The surface this antibody covered ran along a helix and into the loop that follows it, a mostly polar, charged stretch with a valine and a methionine partway along. It belonged to a carrier domain-containing protein from Halieaceae, and the binder was an Fv, made of paired VH and VL domains. All the structures and binding effects described here came from computation, and none was measured.

The target sequence, which may be one domain of the protein: MADYQSCLAFLCELLQKYNRKRVMINENTGLVTDLGLSSLEVMEVIEQIEDHYDISIPLNILPDVNTVADLARKIRDINS

The starting Fv: VH: EVQLVESGGGLVQPGGSLRLSCAASGFSISDQAMHWVRQAPGKGLEWVGWISTIIDDTDYADSVKGRFTISADTSKNTAYLQMNSLRAEDTAVYYCARLENGFTYWGQGTLVTVSS VL: DIQMTQSPSSLSASVGDRVTITCRASQDIGGNVAWYQQKPGKAPKLLIYSAGKLQSGVPSRFSGSGSGTDFTLTISSLQPEDFATYYCQQQKYLNGTFGQGTKVEIK

Predicted starting complex, target first:
Amino acid sequence: MADYQSCLAFLCELLQKYNRKRVMINENTGLVTDLGLSSLEVMEVIEQIEDHYDISIPLNILPDVNTVADLARKIRDINS
Amino acid sequence: EVQLVESGGGLVQPGGSLRLSCAASGFSISDQAMHWVRQAPGKGLEWVGWISTIIDDTDYADSVKGRFTISADTSKNTAYLQMNSLRAEDTAVYYCARLENGFTYWGQGTLVTVSS
Amino acid sequence: DIQMTQSPSSLSASVGDRVTITCRASQDIGGNVAWYQQKPGKAPKLLIYSAGKLQSGVPSRFSGSGSGTDFTLTISSLQPEDFATYYCQQQKYLNGTFGQGTKVEIK
């Protein structure tokens, strides 16, 4: 069972390998605006989340996801 | 329990070298960047540098660039600060710190004295 | 690197006083500032992160505010144990530079 804080911790750790912008990654970090993720990199992140939690993330939620917090909330909601 | 323990401080002559260790427990040093911060006697905090083992990346404050090198051994869960060409102004307590919300976890510090 | 300029460098206040310390970033960092307390001979302790979020275990008399370039730490009613030096730090980038510190003395 994933809660928000455990999802957030997992995401912040996962995103470190994309941290070419050398930011302090936290819940307010923008996936595109701060980390500069491409569409391909976003999909790679999604795939790793799906593998870790053994879930399927509907692609129609992605336009509403801007920050790490947004993504953590979506993962929590799918796992509830 | 998360712990950070610095070691390796001591007295060294100007131009000398010293290696500090930061042994971590309760988390993996590969999950966040590890930081070194120093504080000269009676002075403020100075960020020294960081390492990310995931992306094999480091950066340093201008005051130490070219003289200090941060490395890590993930199998020992330990970060290192190699200090070369030491100067009197490098005299400080050296802390390692780990990012969570901010620098939530700090070691106790290890004193480096650079003196003739 | 982002410069953090703290003010004042020191202050004296009485128990019960409201104390305000300010920090200015050399560029827009949004809400990405942390505040630390350090007592003599001790490692710093995180008080506030993300400009206004209180770290677990920190008394509620501590609060933070600000966004962009101007940030404040407030102690609403100063206590004897609050004698310490306080530092701000930018949290936008991994090169997390500190302000020069503010020493709070209780009189």

Numbering is sequential along each chain and follows no standard antibody scheme. Binder residues are marked VH or VL, and all others belong to the target. Each step was made on the best design so far, the incumbent, and compared with it.

The first step combined VH I54D with VL L94F. VH Ile54, in CDR-H2, had packed against Gln16 and Lys17 on the helix. VL Leu94, in CDR-L3, had rested on Arg22, Val23 and Met24 in the loop, with a backbone hydrogen bond to Arg22. The predicted verdict was strongly destabilizing for binding.

The aspartate only grazed Glu13 and Gln16, while the phenylalanine kept the backbone bond but stopped packing on Arg22. VH Asp31 and VH Gln32 also let go of the helix. An acid near Glu13 and a bulky ring against the loop were both plausible causes.

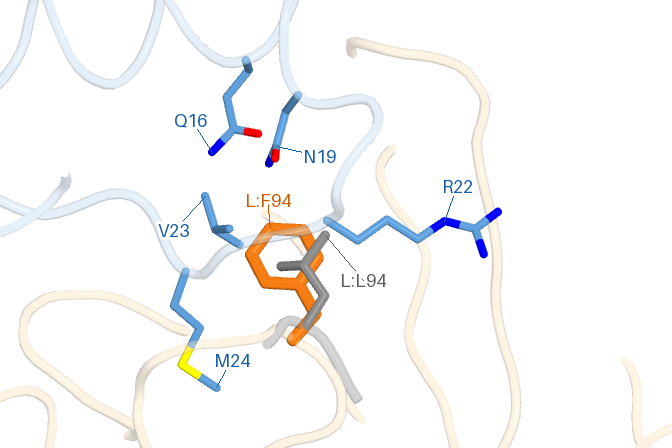
VL L94F beside target Arg22, Val23 and Met24, with the old side chain in gray, the new one in orange and target residues in blue. Each close-up shows one of several predicted models, with close polar atoms joined by dashes; the text follows the consensus of the predictions, so the two can differ.

Next came VL L94R/G96D, replacing the same leucine and a glycine that lay just within reach of Met24. When the pair was introduced, the modelled complex was far weaker. It could not be placed with confidence, so there were no new contacts to interpret. Putting charges beside the hydrophobic Val23 and Met24 may have been costly, but neither replacement could be singled out.

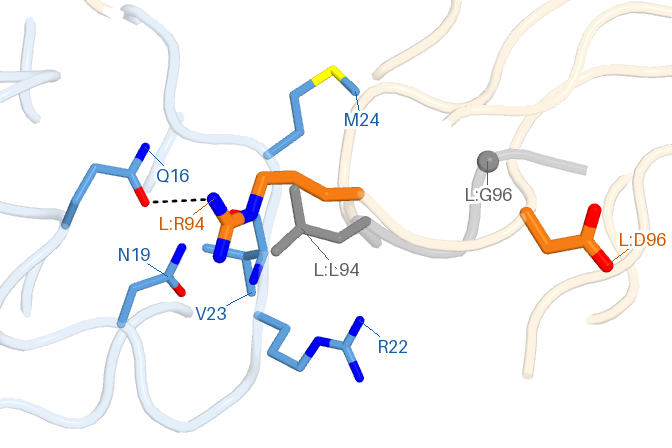
VL L94R/G96D with target Arg22, Val23 and Met24.

VH S52N changed a CDR-H2 serine that had no consistent contact with the target. Built from the incumbent, this variant was predicted to be the stronger binder, and it took over.

The asparagine formed a hydrogen bond to the backbone of Gln16. Its longer side chain probably reached a partner that serine could not, and that apparently outweighed the packing lost between VH Ile55 and Asn19 and between VH Asp59 and Arg22.

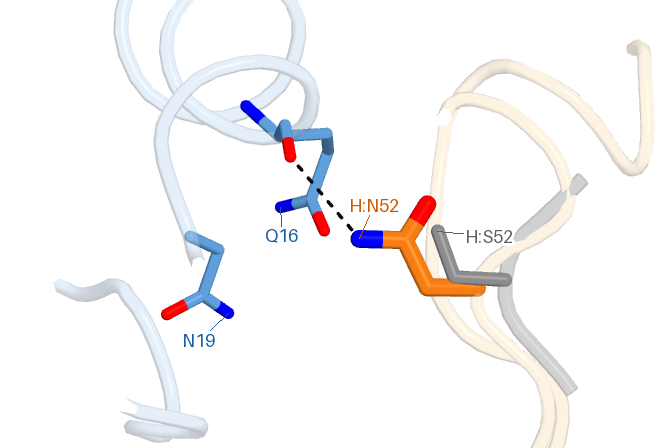
VH S52N with target Gln16 and Asn19.

VH Q32N shortened a CDR-H1 glutamine that had been hydrogen-bonded to Gln16. With this replacement included, the binder was expected to underperform the incumbent by a wide margin.

The asparagine merely brushed Glu13. Farther away, VH Trp50 lost its packing on Arg22, and VL Tyr93 and VL Leu94 lost theirs on Val23, although VH Asp59 and VL Gln91 gained contacts. Shortening the side chain by one carbon seemed to put Gln16 out of reach and unsettle the wider fit.

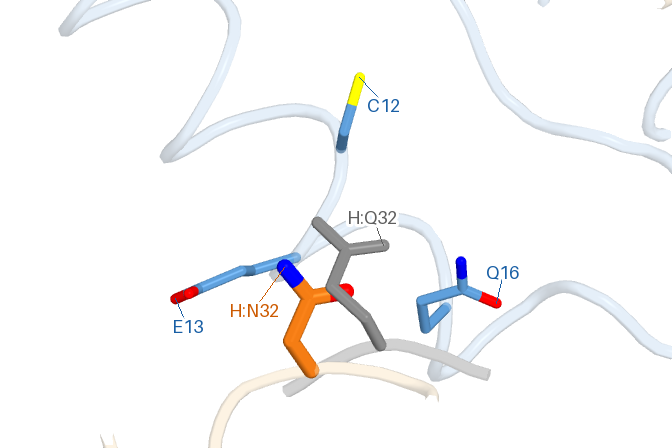
VH Q32N with target Cys12, Glu13 and Gln16.

VL L94Y exchanged only the leucine lying across Arg22, Val23 and Met24. The resulting complex was predicted to bind much less tightly than the incumbent.

The tyrosine held on to Arg22 but no longer packed on Val23 or Met24, and both VH Gln32 and VH Asn52 lost their hydrogen bonds to Gln16. Together with the phenylalanine and arginine variants, this suggested a site suited to a compact aliphatic side chain, where anything larger disturbed the whole interface.

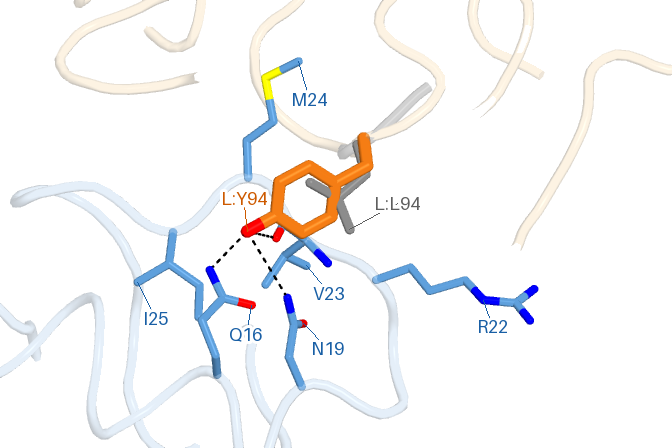
VL L94Y with target Arg22, Val23, Met24 and Ile25.

The following step paired VH Q32K with VL S50H. The glutamine had bonded to Gln16, and the serine, in CDR-L2, to Asn28. The computed verdict was destabilizing for binding.

The histidine packed on Asn26 and Glu27 and hydrogen-bonded to Glu27, but the lysine found no lasting partner. VH Asn52 lost its bond to Gln16, and VH Ile54 slipped off Lys17. Giving up the glutamine may again have been the problem, though the histidine's own effect was unknown.

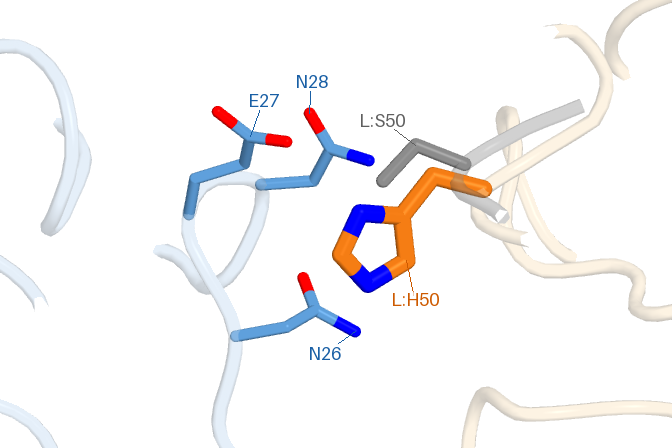
VL S50H with target Asn26, Glu27 and Asn28.

VH T104S trimmed a CDR-H3 threonine that made no regular contact with the target. When it was introduced, the predicted complex was essentially no different, and the incumbent stayed. The serine was equally uninvolved, so the missing methyl group presumably had little to contribute.

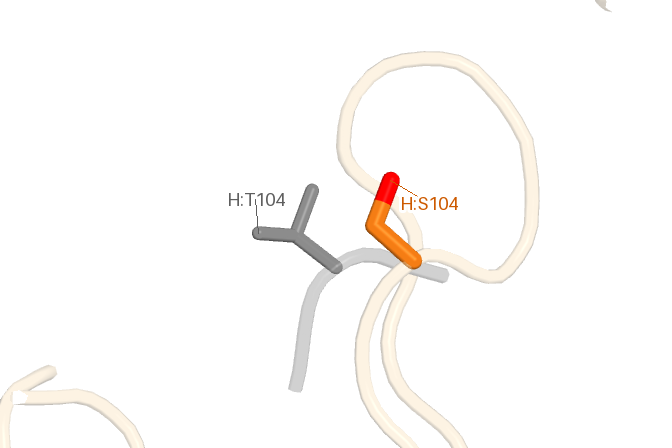
VH T104S, with no target residue close enough to be drawn.

VH D59N removed the charge from a CDR-H2 aspartate that had formed a salt bridge with Arg22. In the modelling, this variant was neither stronger nor weaker than the incumbent, and it was not kept.

The asparagine made only glancing contact with Arg22. The arginine had another acidic partner in VH Asp57, which may explain why this bridge was dispensable.

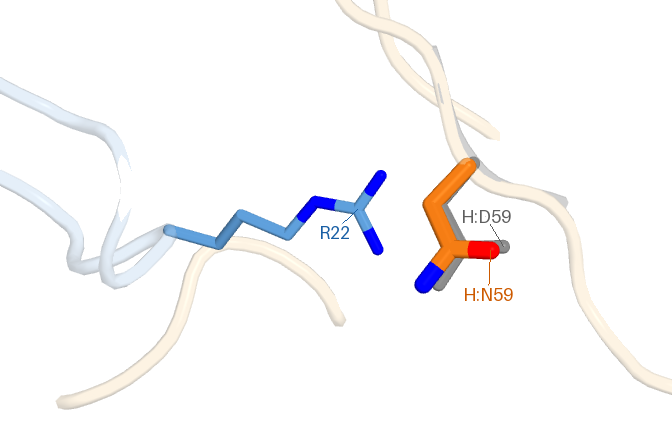
VH D59N with target Arg22.

VH N52F put an aromatic ring in place of the asparagine bonded to the Gln16 backbone. As long as it was included, the binder was predicted to fall far behind the incumbent.

The phenylalanine packed on Gln16 but had no side-chain donor to replace the bond. VH Gln32 also lost its bond to Gln16, and VH Ile54 and VH Ile55 both came away from Lys17. The position seemed to need a modest polar group, with serine too short and phenylalanine crowding its neighbours.

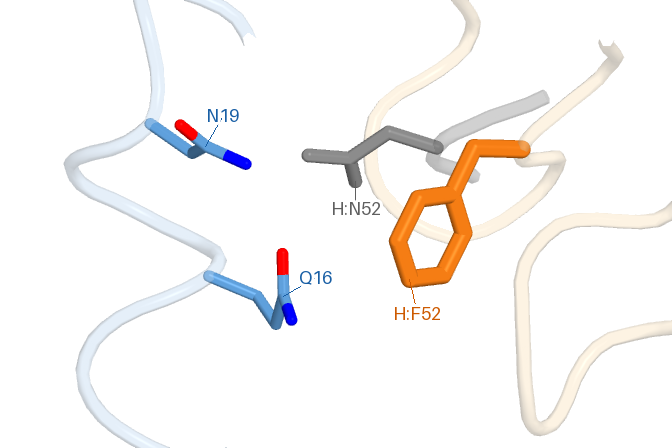
VH N52F with target Gln16 and Asn19.

VH D57E was then combined with VL Y49P. The aspartate had been salt-bridged to Arg22, and the tyrosine, a framework residue, had skimmed Glu27. This complex was expected to bind less tightly than the incumbent.

The glutamate preserved the bridge, the proline sat clear of the target, and VH Asn101 picked up packing and a hydrogen bond with Glu27. These contacts did not explain the decline. Proline may have strained the framework beside CDR-L2, but it was never tested alone.

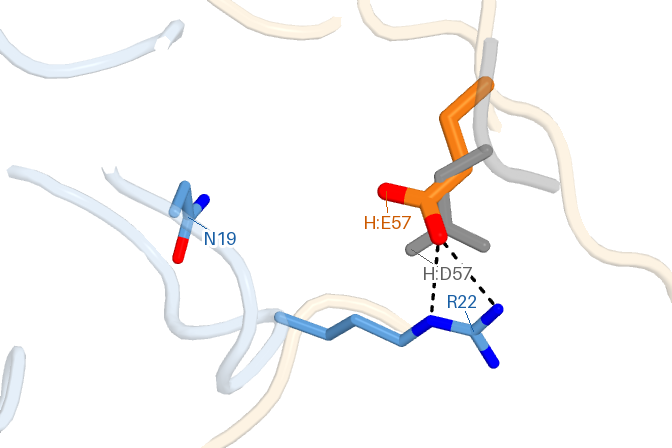
VH D57E with target Asn19 and Arg22.

VH I55R/G102E altered an isoleucine in CDR-H2 that had packed on Lys17 and a glycine in CDR-H3 that had no settled contact. The predicted verdict was stabilizing for binding, and the variant became the incumbent.

The arginine stretched along Gln16, Lys17, Asn19 and Arg20 and hydrogen-bonded to the Lys17 backbone. The ends of helices expose carbonyl oxygens, which suit a long, positively charged donor. The glutamate bonded to Gln5, although it also sat near the like charge of Glu27. Meanwhile, VH Asn101 settled against Asn26, and VH Phe103 left Met24. Either replacement, or both, could have supplied the gain.

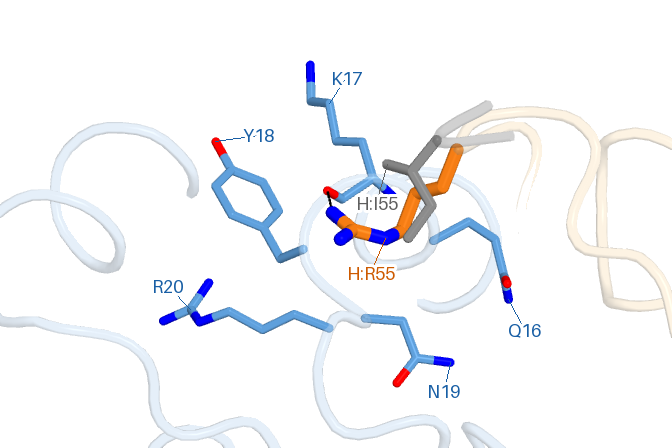
VH I55R with target Gln16, Lys17, Asn19 and Arg20.

VL G96A added a methyl group to the glycine at the fringe of Met24. With it introduced, the computed complex was about as tight as before, and the glycine stayed. The alanine's contact with Met24 was just as faint, while VL Gln91 gained a backbone hydrogen bond to Asn26. There appeared to be room for a methyl, but little for it to do.

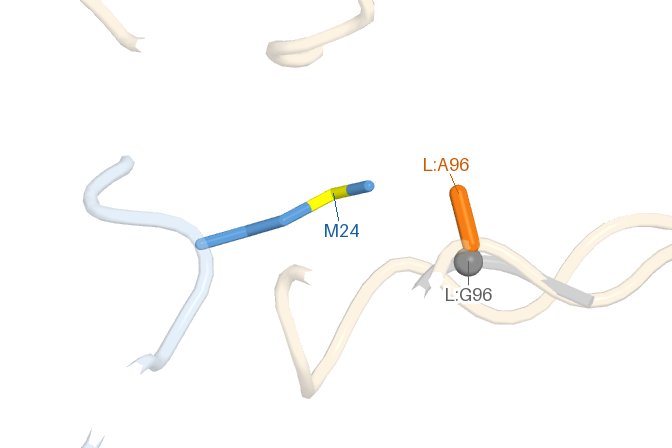
VL G96A with target Met24.

VL Y93T replaced the CDR-L3 tyrosine that had packed on Val23. The variant was predicted to be neither stronger nor weaker than the incumbent, so it was set aside. The threonine only brushed Arg22, Val23 and Met24, implying that the ring's packing was worth much less than that of neighbouring VL Leu94.

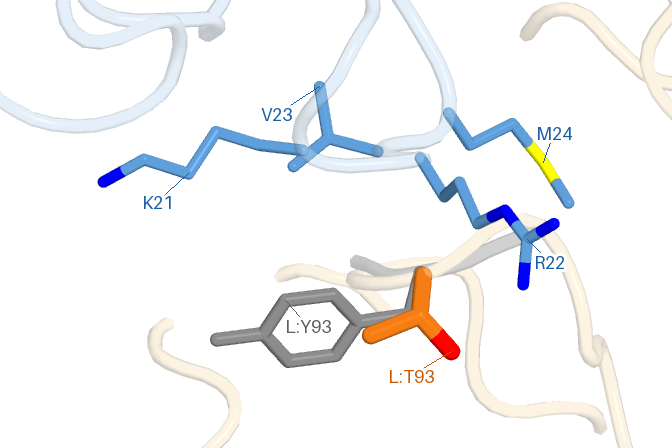
VL Y93T with target Arg22, Val23 and Met24.

VL Y93I put an aliphatic side chain in place of that same tyrosine over Val23. With it included, the binder was expected to track the incumbent closely, and the tyrosine was retained. Isoleucine made the same light contacts as threonine, and VH Phe103 gained packing on Ala9. The position seemed tolerant of polar and hydrophobic residues alike.

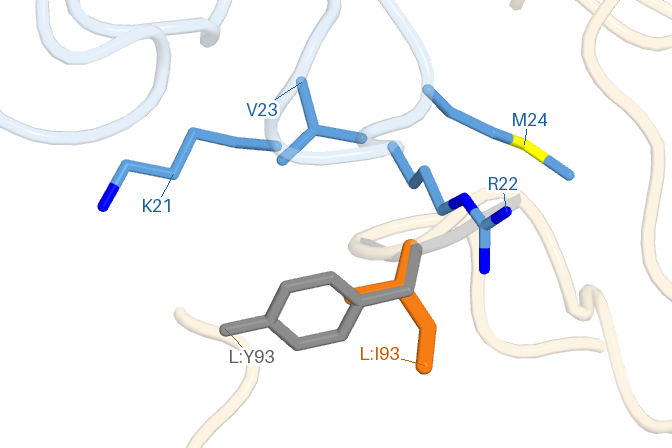
VL Y93I with target Arg22, Val23 and Met24.

VL G31K placed a lysine in CDR-L1, where the glycine had not engaged the target. The modelled complex bound about as tightly as the incumbent, which remained in place. The lysine did not engage the target either, and probably left its charge in solvent.

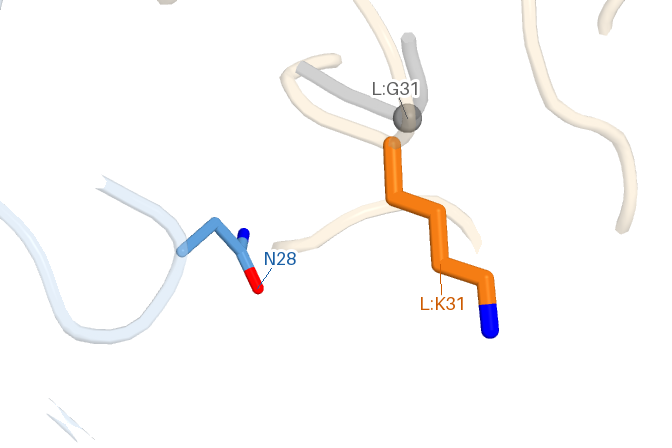
VL G31K with target Asn28.

VH I54V shortened the isoleucine packed against Gln16 and Lys17. The computed verdict was neutral for binding, and the replacement was not adopted. Valine kept contact with both residues. Set beside the earlier aspartate variant, this suggested that a branched hydrophobic side chain mattered more than its exact length.

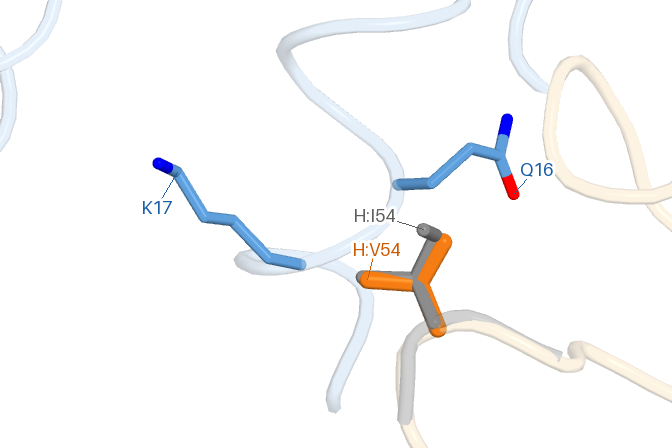
VH I54V with target Gln16 and Lys17.

VH S30Y enlarged a CDR-H1 serine that had lightly touched Gln16. When it was introduced, the predicted complex was much the same, and the incumbent stood. The tyrosine made no persistent contact, so its extra surface apparently went unused.

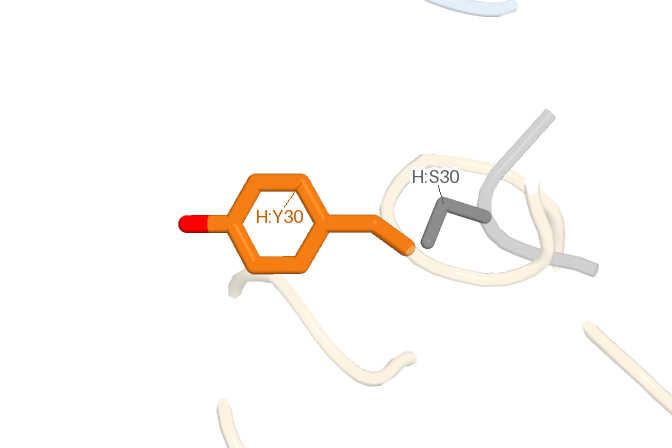
VH S30Y, with no target residue close enough to be drawn.

The best design overall carried VH S52N/I55R/G102E. It was predicted to bind better than the starting Fv, and its interface was modelled with confidence.

The final Fv: VH: EVQLVESGGGLVQPGGSLRLSCAASGFSISDQAMHWVRQAPGKGLEWVGWINTIRDDTDYADSVKGRFTISADTSKNTAYLQMNSLRAEDTAVYYCARLENEFTYWGQGTLVTVSS VL: DIQMTQSPSSLSASVGDRVTITCRASQDIGGNVAWYQQKPGKAPKLLIYSAGKLQSGVPSRFSGSGSGTDFTLTISSLQPEDFATYYCQQQKYLNGTFGQGTKVEIK

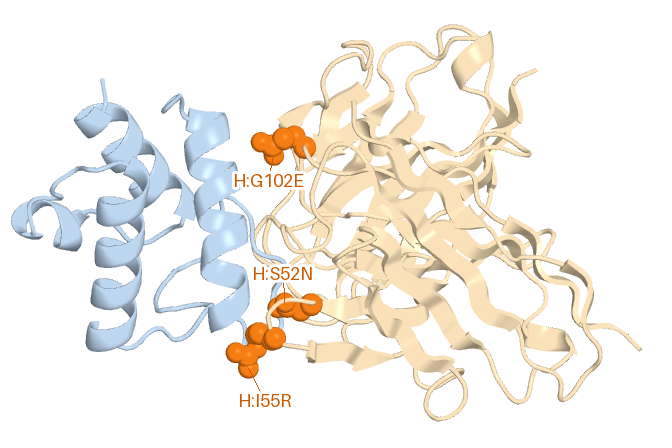
The whole final complex, with the target in pale blue, the binder in pale orange and the side chains that differ from the start as orange spheres.

Along the target's helix, the predictions favored side chains that could hydrogen-bond to the backbone. VH Asn52 did this at Gln16, and VH Arg55 did it at Lys17, though the arginine shared its credit with VH Glu102 at Gln5. Between them, either isoleucine or valine served at VH position 54. Glutamine also looked best left at VH position 32, even though its bond to Gln16 was absent from the final model.

On the loop, the predictions favored leucine at VL position 94, lying across Arg22, Val23 and Met24. Backbone bonds from VH Thr58, VL Lys92 and VL Leu94 accompanied that packing. So did salt bridges from VH Asp57 to Arg22, VL Lys53 to Glu27 and VL Lys92 to Asp34, although the need for these was never tested. The charge of VH Asp59 and the ring of VL Tyr93 appeared optional, and replacements away from the contact surface brought no predicted gain.

The clearest things to avoid, by these predictions, were an aromatic ring at VH position 52 or VL position 94 and a shorter amide at VH position 32. Charges at VH positions 32 and 54 or VL positions 94 and 96, and proline at VL position 49, were also suspect, but each had been tried only alongside another replacement.